Student: The target is the bacterial histidine biosynthesis bifunctional protein HisIE: MSEQPPQLRAAVVQDAATQQVLMLAWMDTEALERTIATGEVHFWSRSRRRLWRKGETSGNVLLLRDLSIDCDGDAILVRATPTGPVCHTGAATCFRPLTDGDR

The starting binder is a nanobody: EVQLVESGGGVVQPGGSLRLSCAASGFTFSTKAMYWYRQAAGIERELIASIIGYGRTNYVDSVKGRFTISRDNSENTMYLQMNSLRAEDTGLYYCTAFVLLYRRGGPYIARYWGQGTLVTVSS

In silico complex, binder last:
Amino acid sequence: MSEQPPQLRAAVVQDAATQQVLMLAWMDTEALERTIATGEVHFWSRSRRRLWRKGETSGNVLLLRDLSIDCDGDAILVRATPTGPVCHTGAATCFRPLTDGDR
Amino acid sequence: EVQLVESGGGVVQPGGSLRLSCAASGFTFSTKAMYWYRQAAGIERELIASIIGYGRTNYVDSVKGRFTISRDNSENTMYLQMNSLRAEDTGLYYCTAFVLLYRRGGPYIARYWGQGTLVTVSS
């Protein structure tokens, strides 16, 4: 049974110590509730259409330090302490410089 | 109304122990992650320990093995047992929690702090 995602907000994840932007993901209300309740960052996976805790498989969880919402209520800033590499590639951040091949 | 009230601070010698308490009211304590922060003079508040509703804990490296966070959900109280205290542990200790409130337009994130309890470690 497929389900429509509820209203989603973009979640920008920032390293609380270094201020490096680590990743972009999506949060619905349940992901936000679980993040607050557990202190470990949860997202809504658009590809898997389910709630997931960042690092639930790898152990590389994001420990919540702060949450902010933007002025229009459309996006969430998640300040966190990573416990290991953030990206599935093993990198600290999921961002790399944009190149001509990315057009 | 949400309230967080810290207690148990005081003056101790290096190597001594203190137990801090954070009494919580006005929200469902048993389901919320709770946090201890400290603030030394001239420094921003820093997280030192956290505990989720089911008891899993996290600590910063500087307090691991010396501090133990715990909670009693029946008393709506979080604790910080501080052993082997050092001069660098001197500061104002705060408890804090996030509470999610529902309003038109989506959730509202509220963060509550206690007033703080002072810990002084001096020879």
């Amino acid at each position: 049974m497929s389900e429509q995602p509820p209203q989603l907000r973009a979640a920008v994840v920032q390293d609380a110590a270094t201020q490096q932007v680590l990743m972009l993901a999506w949060m619905d209300t349940e992901a936000l509730e679980r993040t607050i309740a557990t202190g470990e960052v949860h997202f809504w996976s658009r590809s898997r259409r389910r709630l997931w805790r960042k690092g639930e498989t790898s152990g590389n969880v994001l420990l919540l330090r702060d949450l902010s919402i933007d002025c229009d209520g459309d996006a969430i800033l998640v300040r966190a302490t990573p416990t290991g590499p953030v990206c599935h590639t093993g990198a600290a951040t999921c961002f790399r410089p944009l190149t001509d091949g990315d057009r | 109304e949400v309230q967080l009230v810290e207690s148990g601070g005081g003056v101790v010698q290096p190597g001594g122990s203190l137990r801090l308490s954070c009494a919580a009211s006005g929200f469902t304590f048993s389901t919320k992650a709770m946090y201890w922060y400290r603030q030394a003079a001239g420094i921003e508040r820093e997280l030192i320990a956290s505990i989720i509703g089911y008891g899993r804990t996290n600590y910063v490296d500087s307090v691991k093995g010396r501090f133990t966070i715990s909670r009693d959900n029946s008393e709506n109280t979080m604790y910080l047992q501080m052993n082997s205290l050092r001069a660098e542990d001197t500061g104002l200790y705060y408890c804090t929690a996030f509470v999610l409130l529902y309003r038109r337009g989506g959730p509202y994130i509220a963060r509550y702090w206690g007033q703080g309890t002072l810990v002084t470690v001096s020879s």

Where do they meet?

Tutor: Every structure and binding verdict here comes from computation, with no measurement behind it. Numbering runs sequentially along each chain, without an antibody scheme. The target offers a helix carrying T29, L32, E33, I36, A37 and T38, a loop with G39 and E40, and a strand including L64 to L67.

The binder's CDR1 meets the helix through K32 and A33. In CDR2, I52 rests on target T38 and R56 forms a salt bridge with target E40. CDR3 spans helix and strand with F98, L100, Y102, I109 and R111, while framework Y37 and L47 reach target R65.

Student: Call the best design at each point the parent. After the replacement Y35M, how well does the nanobody bind?

Tutor: Probably less well, by the prediction. Y35 in CDR1 only grazes target G39 and L64, and the methionine variant has no reliable pose. Such light contacts don't explain the loss.

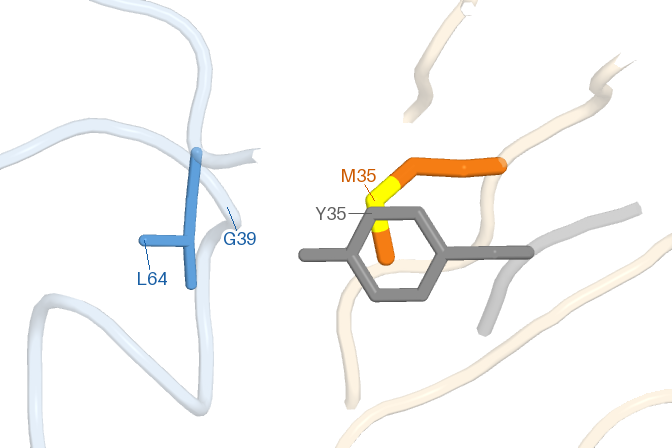
Y35M beside target G39 and L64, with the old side chain gray, the new one orange and target residues blue. These views use one predicted model apiece and draw its polar contacts as dashes; a bond that most other predictions lack is treated as absent in the text.

Student: True or false: the T31I variant would outperform the parent.

Tutor: False, it is predicted to underperform. T31 in CDR1 just brushes target A37. Isoleucine removes a hydroxyl and adds bulk, but the variant cannot be placed with confidence, so the cause stays open.

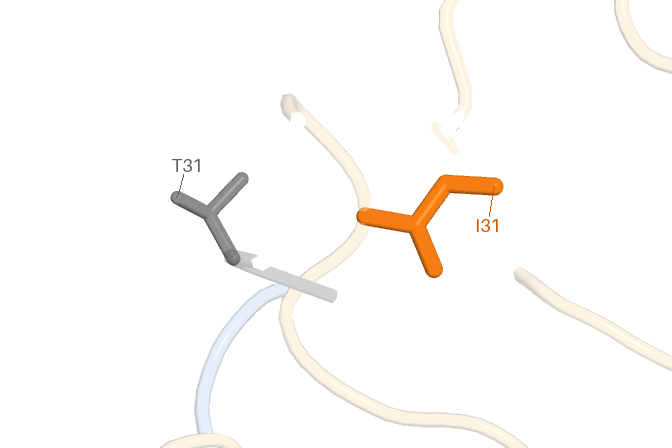
T31I laid onto the parent's pose, with no target residue near enough to draw.

Student: Would F98I with P107L raise or lower binding?

Tutor: Raise it, the prediction says, and this variant becomes the parent. Both sit in CDR3. F98 lies against target I36, L64 and D66, whereas the smaller isoleucine keeps only I36. P107 hardly reaches target R9 and T29, while leucine settles against R9. A better fit at 98 or the new packing at 107 could be responsible.

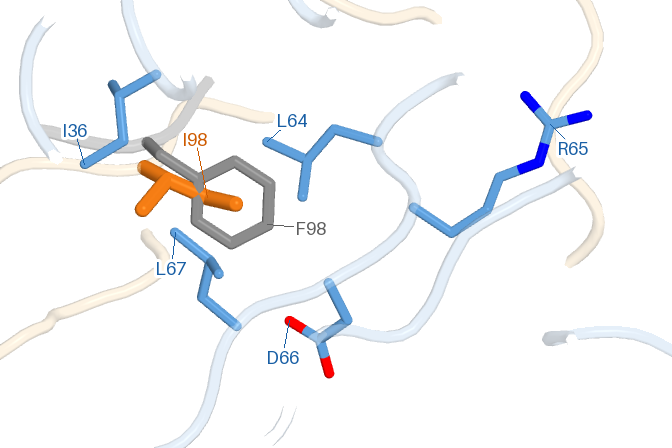
F98I among target I36, L64, R65, D66 and L67.

Student: Does R56Y with I98F weaken the hold on the target?

Tutor: Yes, the predicted hold is greatly reduced, and no dependable pose emerges. Tyrosine lacks the charge that pairs R56 with target E40, and phenylalanine returns a large ring to where I98 meets target I36. Either may hurt.

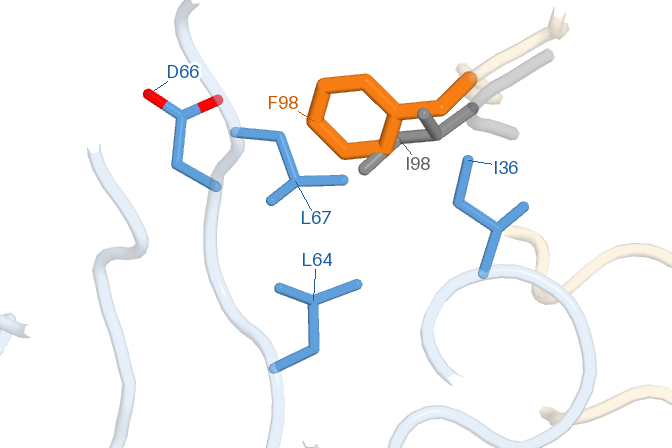
I98F with target I36, L64, D66 and L67.

Student: Do Y35M, I52H, Y102N and R104S together push affinity up or down?

Tutor: Down, as computed, with the binding position unresolved. In the parent, I52 leans on target T38, and Y102 covers target T29 while hydrogen-bonding to E33. A short asparagine may not manage both jobs. R104 in CDR3 has no stable contact, and Y35M is already unfavorable alone, so the blame cannot be divided.

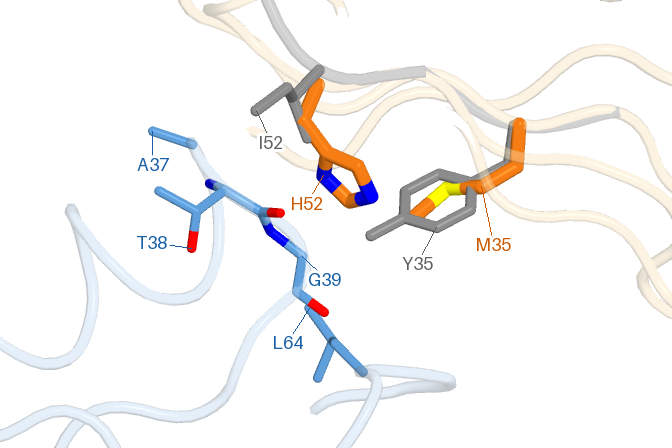
I52H and Y35M laid onto the parent's pose, near target A37, T38, G39 and L64.

Student: After Y35I, how well does it bind?

Tutor: Less well than the parent, in the model. Where tyrosine skims target G39 and L64, isoleucine presses on D66, and the binder shifts. Its Y37 and L47 gain contact with target D66, and I52 moves from target T38 to L64. Meanwhile A33 loses its backbone hydrogen bond to target A37, and I98 leaves target I36. Gains on the strand apparently fail to repay losses on the helix.

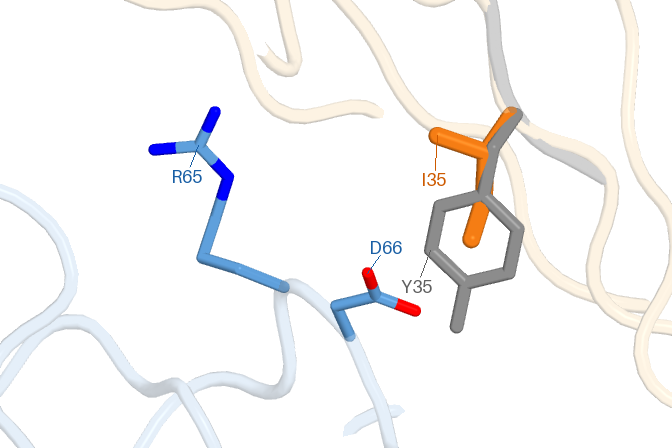
Y35I near target R65 and D66, with the parent laid onto the new pose.

Student: True or false: a variant with G53S, R56W, R104S and I109F would beat the parent.

Tutor: False, it is expected to fall far short, and it has no trustworthy pose. Tryptophan cannot replace the salt bridge from R56 to target E40. Larger side chains also arrive where G53 approaches target A37 and I109 meets target L67, so crowding might contribute.

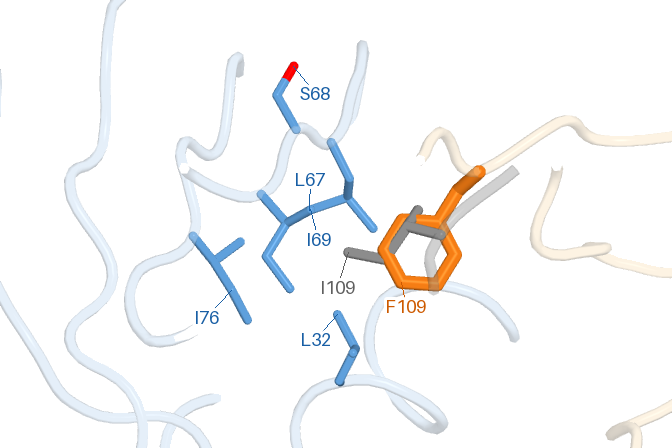
I109F with target L32, L67, S68, I69 and I76.

Student: Would I98W with L107P raise or lower binding?

Tutor: Lower it sharply, by the prediction. The parent's I98 sits on target I36 and its L107 on target R9, while the variant's contacts are uncertain. Tryptophan may be too large, and proline probably gives up the leucine's packing.

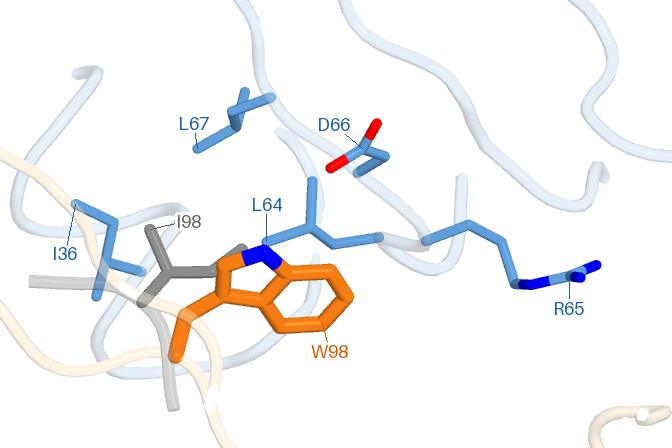
I98W among target I36, L64, R65, D66 and L67.

Student: Do G53Y, I98V, Y102P and R111D loosen the hold?

Tutor: Yes, the modelled hold is much weaker, with no convincing pose. R111 hydrogen-bonds to the backbone of target R65 and pairs with D66, so aspartate would plausibly set one negative charge against another. Proline also removes the Y102 side chain from target T29 and E33, valine offers target I36 less surface, and tyrosine adds bulk near target A37.

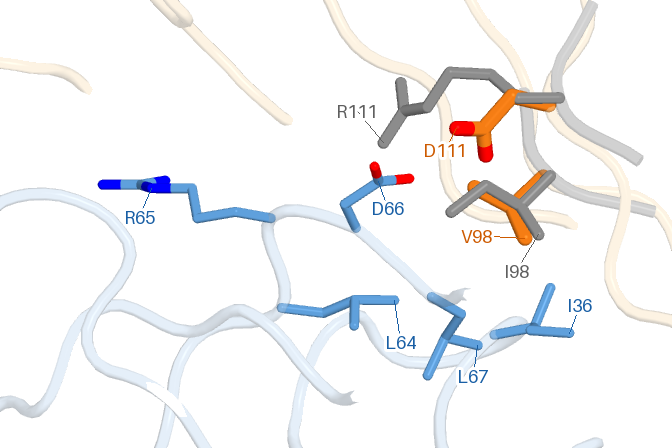
I98V and R111D laid onto the parent's pose, by target I36 and L64 to L67.

Student: Is affinity up or down with A33K, R104D, I109Y and R111L?

Tutor: Far down, as predicted, and the variant finds no clear position. Leucine cannot reproduce the R111 salt bridge to target D66. Lysine may crowd the spot where the A33 backbone bonds to target A37, and tyrosine may fit target L67 less well than I109 does.

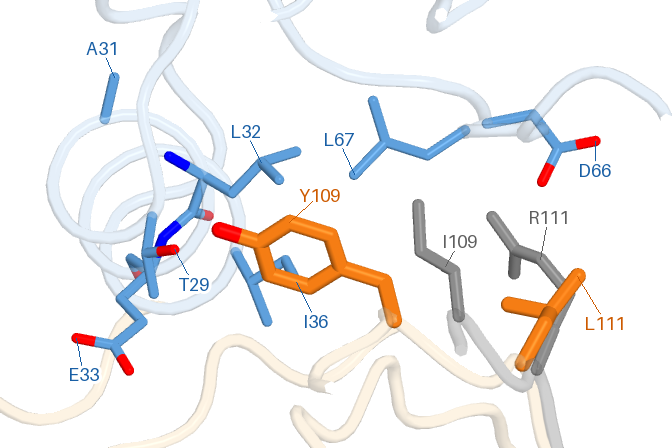
R111L and I109Y laid onto the parent's pose, near target residues including L32, I36, D66 and L67.

Student: After K32Y, I52N, R56K and R104W, how well does it bind?

Tutor: Better, according to the prediction, and all four pass into the new parent. K32 only brushes target I36 and A37 in the outgoing parent, whereas tyrosine lies against I36. N52 keeps the packing on target T38 and adds a hydrogen bond to its backbone. K56 preserves the salt bridge to target E40, and position 104 still has no lasting contact.

Elsewhere, G53 gains a backbone hydrogen bond to target A37, Y54 meets target T38 and I98 reaches target D66, though L100 leaves target L32. A closer fit at the helix end seems a likely reason, but no single replacement can claim it.

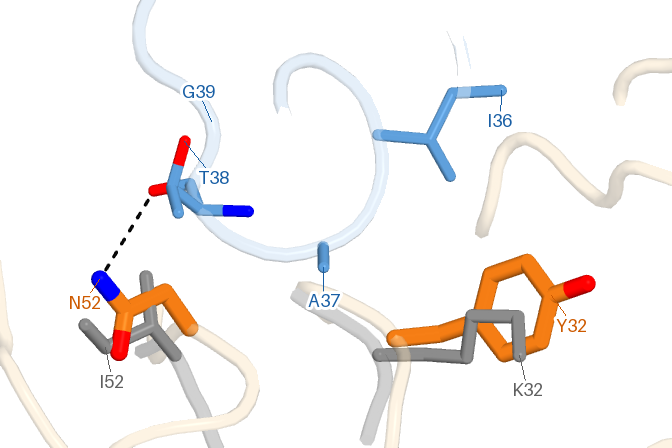
I52N and K32Y with target I36, A37, T38 and G39.

Student: True or false: T28S, K56I, I98F and R111Q would improve on this parent.

Tutor: False, predicted binding is far worse. I56 loses the salt bridge to target E40, and Q111 scarcely reaches target D66. F98 spreads over target I36 and L64 to L67, more widely than isoleucine, while position 28 stays off the interface. Extra packing appears a poor substitute for the charge pairs.

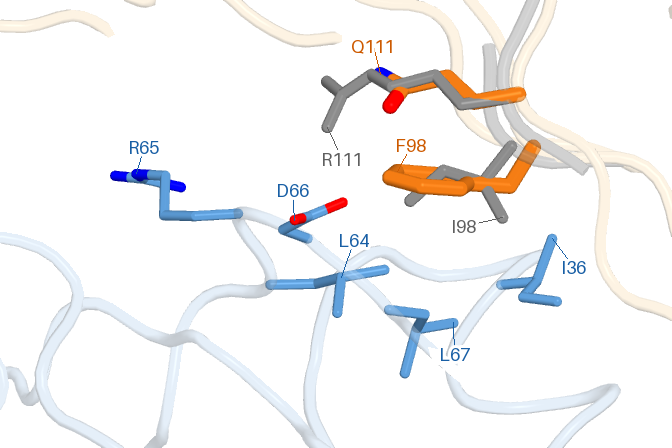
I98F and R111Q with target I36 and L64 to L67.

Student: Would A33P with N58M raise or lower binding?

Tutor: Lower it a great deal, in the model. A33 bonds backbone to backbone with target I36 and A37. Proline, lacking an amide hydrogen, merely rests against them, and the bond from G53 to target A37 goes too. Position 58 in CDR2 only trades a faint touch on target L63 for one on R65, so the lost backbone bonds are the likelier cause.

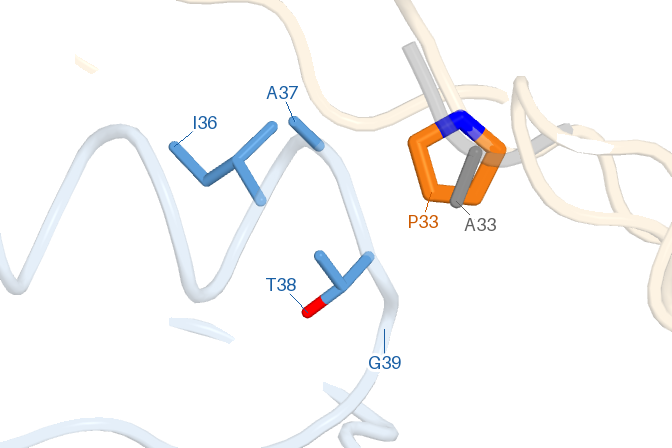
A33P beside target I36, A37, T38 and G39.

Student: Do N52I, K56I, I98F and R111Q reduce the hold?

Tutor: Yes, the computed hold drops steeply, and no pose is reliable. The side chains pairing with target E40 and D66 are gone, as is the asparagine bonding to target T38, and the ring returns at 98. Losing those polar anchors together is a plausible explanation.

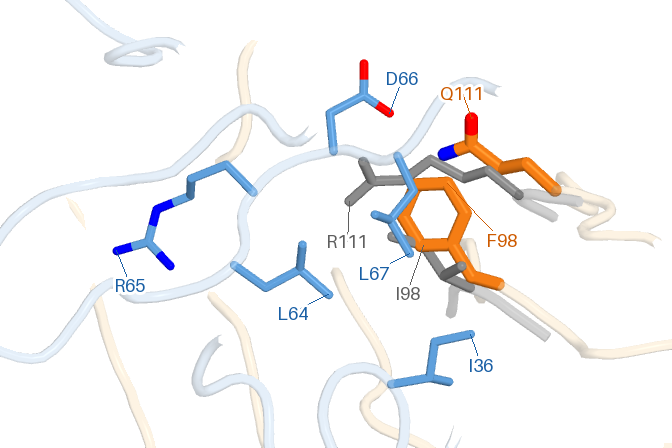
I98F and R111Q near target I36, L64, R65, D66 and L67.

Student: Does G53A push affinity up or down?

Tutor: Up, by the prediction, making this variant the parent. Alanine in CDR2 keeps the backbone bond to target A37 and adds packing against it. I98 gains target L67, and L100 regains target L32 as I109 loses it. The methyl group seems to fill a small gap without disturbing the backbone pairing.

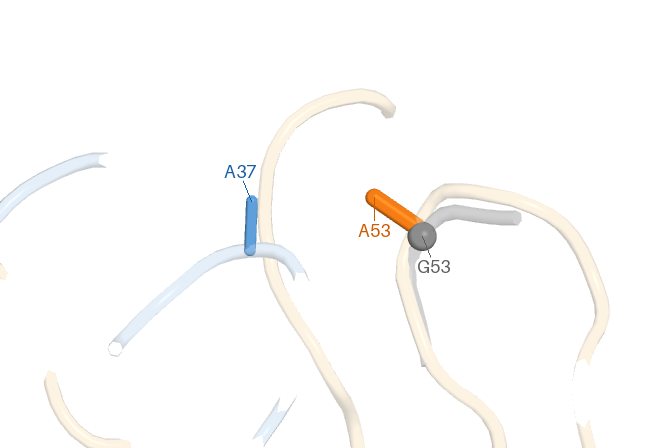
G53A beside target A37.

Student: After I98Q, how well does it bind?

Tutor: About as well as before, as modelled, so the parent keeps I98. Isoleucine contacts target I36, L64, D66 and L67. Glutamine gives up I36 and L64 but stays against the others, hydrogen-bonding to D66 and the L67 backbone. Those bonds apparently offset the lost hydrophobic contact.

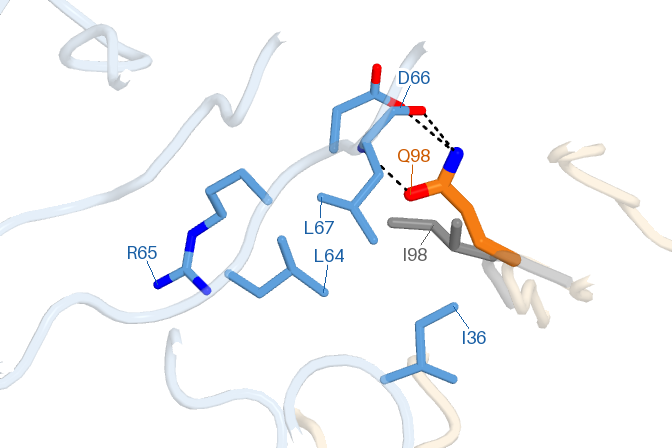
I98Q among target I36, L64, R65, D66 and L67.

Student: True or false: Y35W with R111Y would outperform the parent.

Tutor: False, it is predicted to do far worse. W35 meets target L64 more fully than tyrosine does, and Y111 both lies against and hydrogen-bonds to target D66. But the arginine's salt bridge and its bond to the target R65 backbone vanish, and I98 loses target D66 and L67. A neutral hydrogen bond may be too little here, although W35 could share the blame.

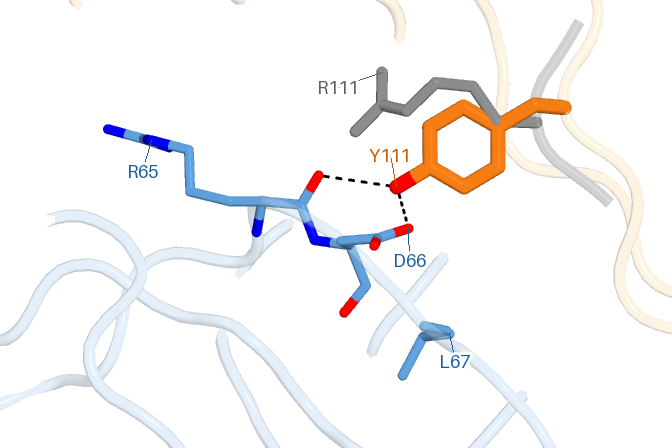
R111Y with target R65, D66 and L67.

Student: Which design ranks highest overall?

Tutor: The one carrying K32Y, I52N, G53A, R56K, F98I, R104W and P107L. It has a confidently modelled interface and is predicted to bind far better than the start: EVQLVESGGGVVQPGGSLRLSCAASGFTFSTYAMYWYRQAAGIERELIASINAYGKTNYVDSVKGRFTISRDNSENTMYLQMNSLRAEDTGLYYCTAIVLLYRWGGLYIARYWGQGTLVTVSS

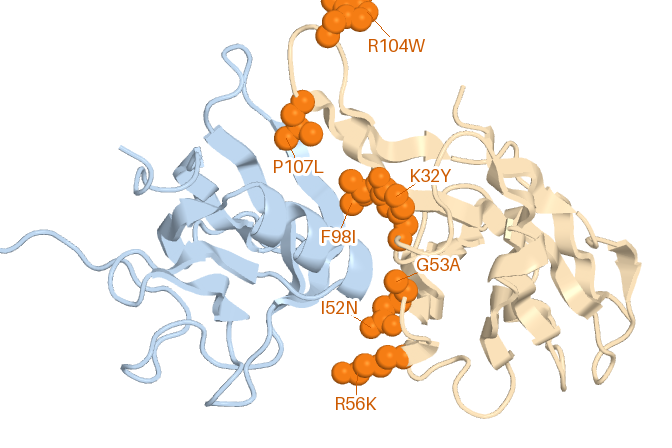
The final complex, with the target pale blue, the binder pale orange and side chains differing from the start as orange spheres.

Student: What does this target want from a binder?

Tutor: The predictions favor a close fit along the target helix. Small alanines at binder positions 33 and 53 allow backbone bonds to target I36 and A37, and N52 bonds to target T38. Around them, binder Y32, Y54, L100 and Y102 supply aromatic and aliphatic packing, with Y102 also bonding to target E33.

They also favor positive side chains at binder 56 and 111, facing target E40 and D66. Along the strand, binder L47 and I109 provide packing, and a medium-sized residue suits position 98, whether isoleucine or glutamine.

They disfavor methionine or isoleucine in place of binder Y35, and isoleucine in place of T31, light as those contacts are. From combined replacements only, they also argue against aromatic rings at 98, proline or lysine at 33, and losing the positive charge at 56 or 111.